# Side-chain preferences of a nanobody against ParB

The nanobody covered a surface of the bacterial chromosome partitioning protein ParB made up of an N-terminal strand, an aromatic loop, a helix bearing acidic residues and an acidic C-terminal stretch. All structures and effects on binding were computed, not measured.

Target sequence: MRQQYHFRRDARGLLAWDVHRLVRLARELPVQRVPLSQIRELNEAYWFSDAHPTTQDIIDHMRLVQEADLAYPIILCPDGRVMDGMHRVSKAVLNGDADVAAVRLTSMPEPDYVNVEPDDLPYDDPENLT

Starting nanobody: QVQLVESGGGMVQPGGSLRLSCAASGFTFSLYKMSWVRRAPGKGPEWVSTISDDGSSTDYADSVKGRFTISRDNAKNTLYLQMNSLKPEDTALYYCAKKLIFKHEVIIFWGQGTQVTVSS

Structure prediction before any mutation:
Amino acid sequence: MRQQYHFRRDARGLLAWDVHRLVRLARELPVQRVPLSQIRELNEAYWFSDAHPTTQDIIDHMRLVQEADLAYPIILCPDGRVMDGMHRVSKAVLNGDADVAAVRLTSMPEPDYVNVEPDDLPYDDPENLT
Amino acid sequence: QVQLVESGGGMVQPGGSLRLSCAASGFTFSLYKMSWVRRAPGKGPEWVSTISDDGSSTDYADSVKGRFTISRDNAKNTLYLQMNSLKPEDTALYYCAKKLIFKHEVIIFWGQGTQVTVSS
């Protein structure tokens, strides 16, 4: 069973979104094909900060890429930036695909948490994590 | 893939003891901190305890301090929770959890849970 948060930092500090909520918001929006050339995060540090990743960090992400299911569209913010699905993007690249299924949110949702350290983020109800 | 399998739950009288186990596979267990989380009937999840990767640092929720002891055996890829002086309010489904923290993501893996019931 698996739960996720997405993070960004801006003038308010560290912002966090529960990915289950992002998926619910995206459910009512159209799925589009987005060229992988437009996914800017492929050329940016998405998972790792200033420190170089360990080999185990790479293996963790490789496993998640292998398990990714391209039947589920990725979620983009209104500016076209990835909020969920970088492992699906990575899988699509490895498959040699030209594009990926995506939902682009029409407005930026308010974060679920502001300035909550990653270690302190709440656990969701396990029964709702399917 | 990451698998976490909890065991050792059961029915026990108030004041009794239980020892929970979590068998971990699909990752290098000794590199990661691990946590216990519980869900009581009609309530949301409650963090119980966390142990560092090498077992040198532990932390507990106030409600269980002095009664519960988290431990790990990295050679056996197993996480433990020793629960003593059990109370009816400890009745819950207990999960072990692995949290991964990255720049733009936190990913949490859960087991299926083991039921603990404390009643007379």

Residues were numbered sequentially along each chain, not by an antibody scheme. Each candidate was built on and compared with the working design, the best variant so far.

## 1. Position 106

Mutating valine 106 to serine in CDR3 was strongly favored by the calculation. Serine kept the backbone pairing with target Tyr5 and the packing against Phe7, but gave up valine's packing on Tyr5 and Pro118. Elsewhere, binder Lys99 gained a salt bridge to target Asp119. That bridge, or relief of a poor fit by the β-branched valine, may have contributed. This candidate became the working design.

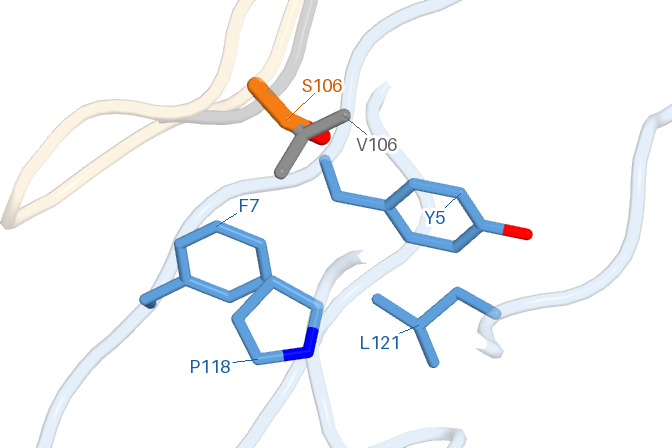
Valine 106 (gray) to serine (orange), with target Tyr5, Phe7, Pro118 and Leu121 in blue. Each close-up shows one of several predicted models, with close polar atoms joined by dashes; the discussion ignores those that don't recur across predictions.

## 2. Positions 26, 102 and 106

With glycine 26 to proline, phenylalanine 102 to arginine and serine 106 to leucine, computed binding went up. Proline, in CDR1, rested against target Arg63. Arginine, in CDR3, retained phenylalanine's packing on target Trp47 and His61, adding Phe48, a hydrogen bond to His61 and salt bridges to Asp57 and Asp60. Leucine reached target Tyr5 and Leu121 as well as Phe7. Their contributions were not separated here, and all three were carried forward.

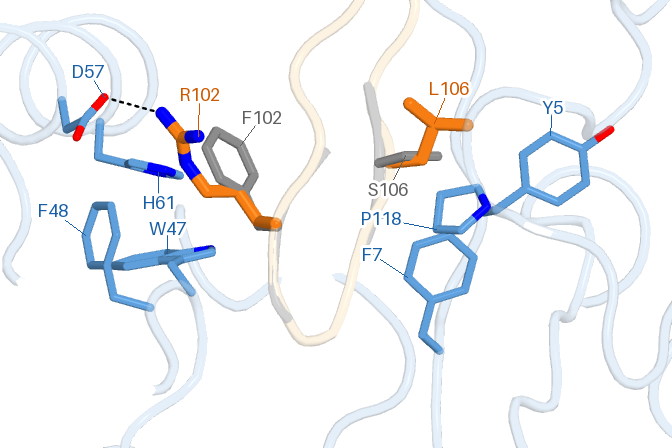
Phenylalanine 102 to arginine and serine 106 to leucine, with target Tyr5, Phe7, Trp47, Asp57 and His61.

## 3. Positions 101, 103 and 105

Combining isoleucine 101 to arginine, lysine 103 to methionine and glutamate 105 to leucine in CDR3 was predicted to be strongly deleterious. Arginine formed a salt bridge with target Asp119, but methionine lost lysine's hydrogen bond to the target Ala45 backbone, and leucine traded glutamate's bond to target Trp47 for packing on Gln4. Losing these polar links to the aromatic loop was a plausible cause.

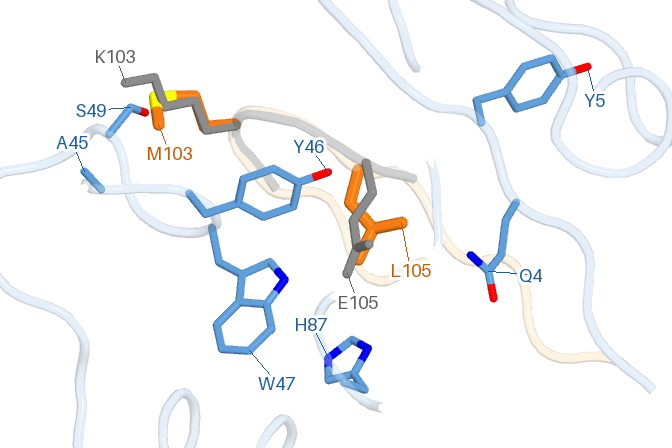
Lysine 103 to methionine and glutamate 105 to leucine, with target Gln4, Ala45, Tyr46 and Trp47.

## 4. Position 35

Serine 35 to threonine in CDR1 was predicted to be neutral. Both side chains only grazed target Tyr123. Although binder Lys99 gained a hydrogen bond to that tyrosine, the working design kept serine.

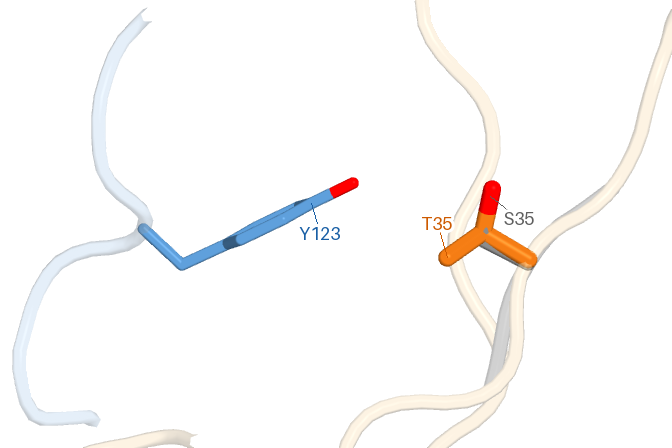
Serine 35 to threonine beside target Tyr123.

## 5. Positions 28, 101 and 106

Threonine 28 to serine, isoleucine 101 to leucine and leucine 106 to isoleucine together lowered computed binding. Serine preserved the CDR1 hydrogen bond to target Gln56. Residue 101 exchanged its contact with target Asp119 for Phe7, and residue 106 exchanged target Leu121 for Pro118. Since these two swaps were between isomers, side-chain shape may have mattered, though neither was isolated.

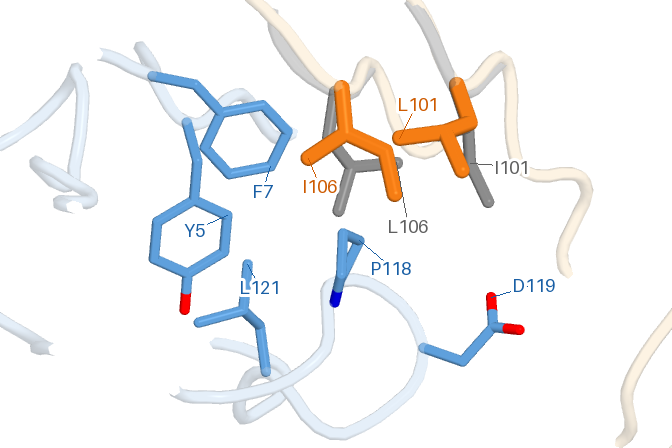
Leucine 106 to isoleucine and isoleucine 101 to leucine, with target Phe7, Pro118, Asp119 and Leu121.

## 6. Positions 35, 102 and 106

The candidate carrying serine 35 to lysine, arginine 102 to glycine and leucine 106 to phenylalanine was strongly disfavored by the calculation. The new lysine paired with target Asp119, while binder Lys33 lost its own bridge there. Phenylalanine added contact with target Pro118. Glycine removed arginine's packing and salt bridges, which probably accounted for part of the decline.

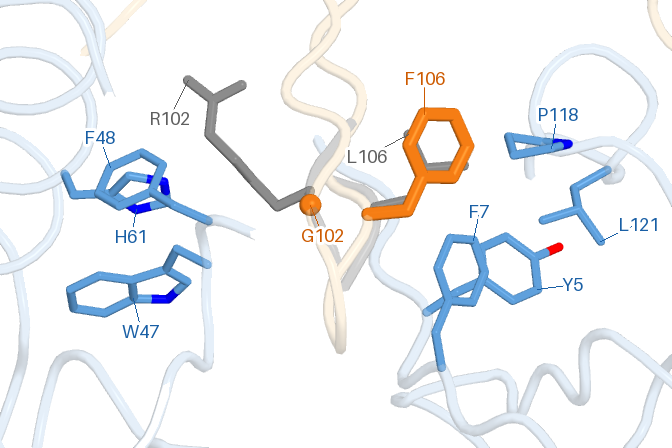
Leucine 106 to phenylalanine and arginine 102 to glycine, with target Phe7, Trp47, His61 and Pro118.

## 7. Position 102

On its own, arginine 102 to isoleucine reduced computed binding. Isoleucine still lay against target Trp47 and His61, but lost Phe48, the His61 hydrogen bond and the bridges to Asp57 and Asp60. Binder Glu105 also disengaged from target Trp47. The result suggested that hydrophobic contact alone could not replace a long cationic side chain beside the acidic helix.

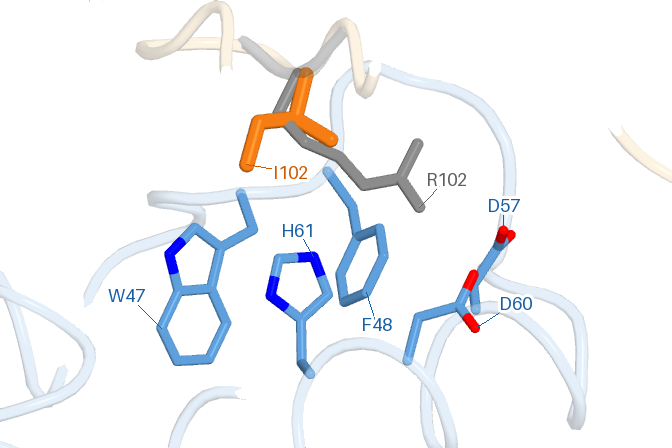
Arginine 102 to isoleucine among target Trp47, Phe48, Asp57, Asp60 and His61.

## 8. Position 101

Isoleucine 101 to histidine was predicted to be deleterious. The ring stayed on target Pro118 but touched Phe7 in place of Asp119. Binder Lys99 lost its salt bridge to target Asp119, and binder Leu106 its contact with target Leu121, so the ring may have unsettled its neighbors.

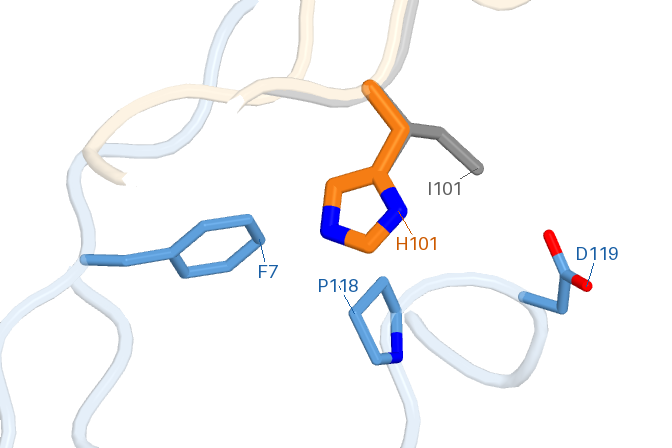
Isoleucine 101 to histidine, with target Phe7, Pro118 and Asp119.

## 9. Positions 102, 106 and 108

After mutation of arginine 102 to tryptophan, leucine 106 to phenylalanine and isoleucine 108 to tyrosine, computed binding fell sharply. Tryptophan reached target Leu64 but could form no salt bridges, and phenylalanine lost target Leu121. Tyrosine hydrogen-bonded to target Gln3, yet isoleucine's backbone pairing with that residue disappeared. The added aromatic bulk may have distorted CDR3 along the target strand.

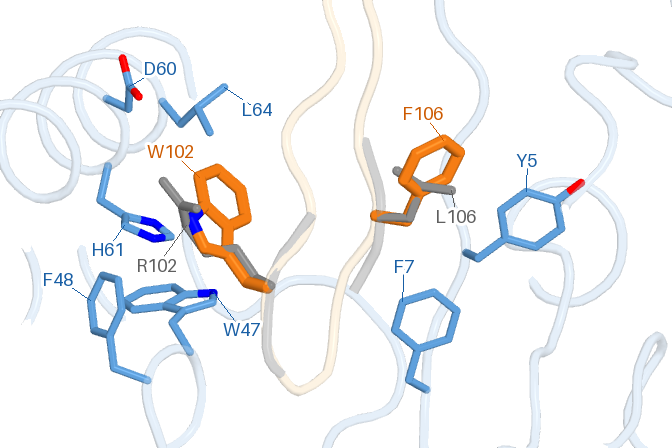
Arginine 102 to tryptophan and leucine 106 to phenylalanine, with target Tyr5, Phe7, Trp47, His61 and Leu64.

## 10. Position 100

Leucine 100 to tyrosine in CDR3 was disfavored by the calculation. Leucine had only brushed the target helix, whereas tyrosine packed against its His61 and Leu64 and hydrogen-bonded to His61. However, binder Arg102 lost its hold on that histidine, and binder Lys99 its bridge to target Asp119. The new contacts apparently displaced more useful ones.

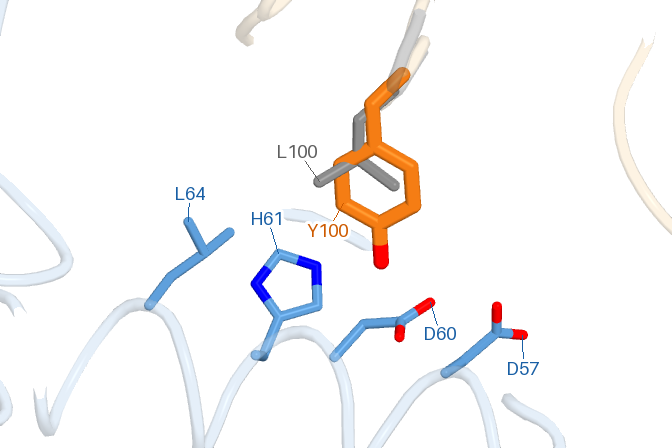
Leucine 100 to tyrosine, with target Asp57, Asp60, His61 and Leu64.

## 11. Position 104

Histidine 104 to serine in CDR3 left computed binding essentially unchanged and was not retained. Main-chain hydrogen bonds to target His6, Phe7 and Tyr46 persisted, while the side-chain bond moved from the backbone of Phe7 to that of Tyr46. This position seemed to act chiefly through its main chain.

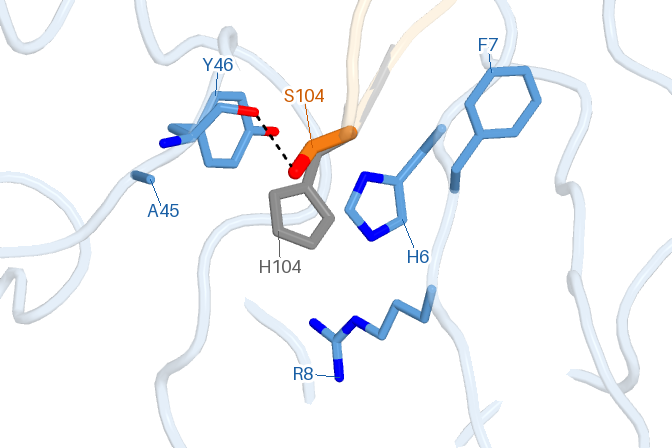
Histidine 104 to serine, with target His6, Phe7 and Tyr46.

## 12. Position 32

Tyrosine 32 to arginine in CDR1 was predicted to be neutral. A hydrogen bond to target Asp60 gave way to salt bridges with Asp57 and Asp60. Losses elsewhere may have offset them, as binder Thr28 and Leu31 released target Gln56 and binder Lys99 lost its salt bridge. Tyrosine was kept.

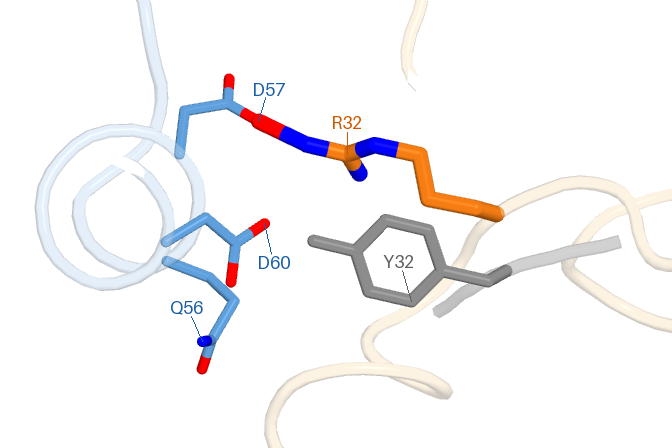
Tyrosine 32 to arginine near target Gln56, Asp57 and Asp60.

## 13. Position 97

Alanine 97 to valine, at the base of CDR3, was predicted to be beneficial. Both residues made only marginal contact with target Tyr123, so the contacts did not explain the gain. Valine entered the working design.

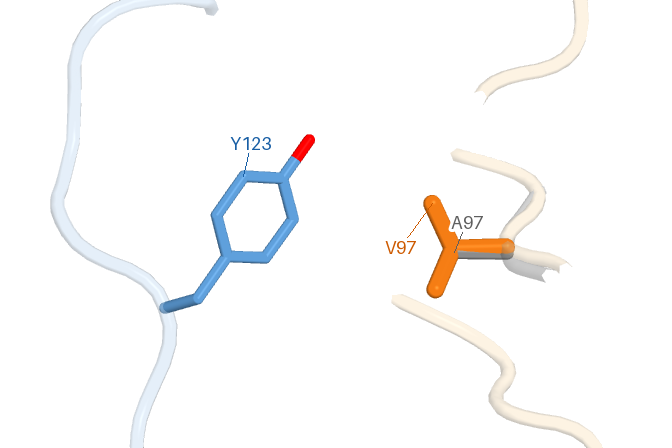
Alanine 97 to valine beside target Tyr123.

## 14. Positions 27, 101 and 107

With phenylalanine 27 to serine, isoleucine 101 to valine and isoleucine 107 to leucine, computed binding went down. Residue 27 remained peripheral, valine stayed on target Pro118, and leucine kept target Gln4 but lost Arg2. Binder Thr28 also parted from target Gln56, and the bridge from binder Lys99 to target Asp119 broke. No single mutation could be held responsible.

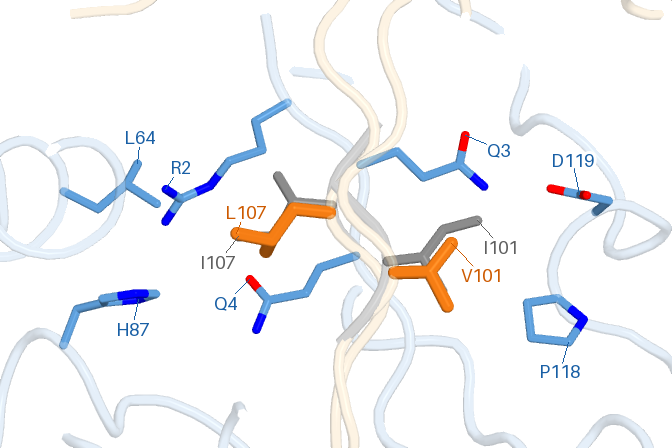
Isoleucine 107 to leucine and isoleucine 101 to valine, with target Arg2, Gln4, Pro118 and Asp119.

## 15. Positions 97, 103 and 106

Valine 97 to glutamine, lysine 103 to glutamine and leucine 106 to tyrosine were, in combination, strongly disfavored by the calculation. They added hydrogen bonds to target Tyr123, Ser49 and the Pro118 backbone, respectively. Meanwhile, binder framework residues Arg39, Pro45 and Trp47 lost packing on target Pro126, Asp124 and Tyr123. The larger side chains at 97 and 106 may have shifted the target's C-terminal stretch.

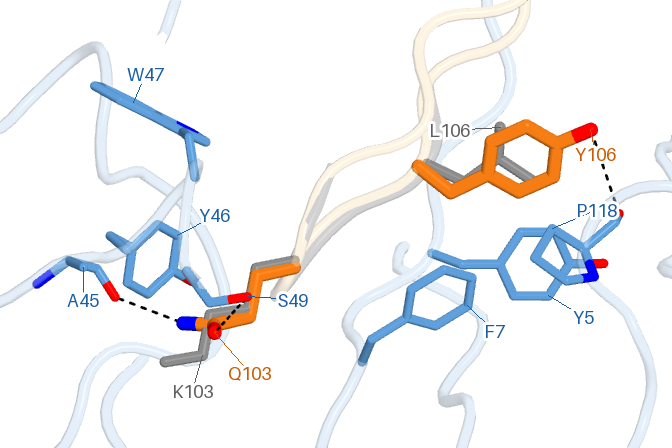
Leucine 106 to tyrosine and lysine 103 to glutamine, with target Tyr5, Phe7, Trp47, Ser49 and Pro118.

## The preferred design and its interface

Candidate 13 was the best overall, differing from the start by Pro26, Val97, Arg102 and Leu106. Its computed binding was far better than that of the starting nanobody, and its interface was predicted with confidence.

Final sequence: QVQLVESGGGMVQPGGSLRLSCAASPFTFSLYKMSWVRRAPGKGPEWVSTISDDGSSTDYADSVKGRFTISRDNAKNTLYLQMNSLKPEDTALYYCVKKLIRKHELIIFWGQGTQVTVSS

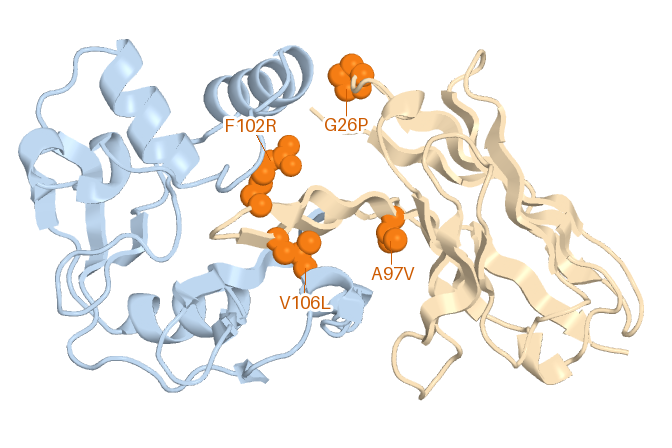
The final complex, with ParB pale blue, the nanobody pale orange and side chains differing from the start as orange spheres.

The predictions favored a CDR3 that paired with the target's N-terminal strand through the backbones of binder residues 104, 106 and 108, continued by framework Trp110. Arginine was preferred at 102, where it joined aromatic packing to charge pairing with the acidic helix. Binder Lys103 and Glu105 hydrogen-bonded to the aromatic loop, while binder Lys33, Arg39 and Lys99 complemented the acidic C-terminal stretch and hydrophobic framework residues surrounded target Tyr123.

The calculation also preferred valine at 97 and isoleucine at 101. At 106 it favored serine over valine, and leucine as part of a combination. The changes to avoid, on these predictions, were removing the charge at 102, placing tyrosine at 100 and placing histidine at 101. Aromatic residues at 106 and nonpolar residues at 103 and 105 also appeared unfavorable, although they were examined only alongside other mutations.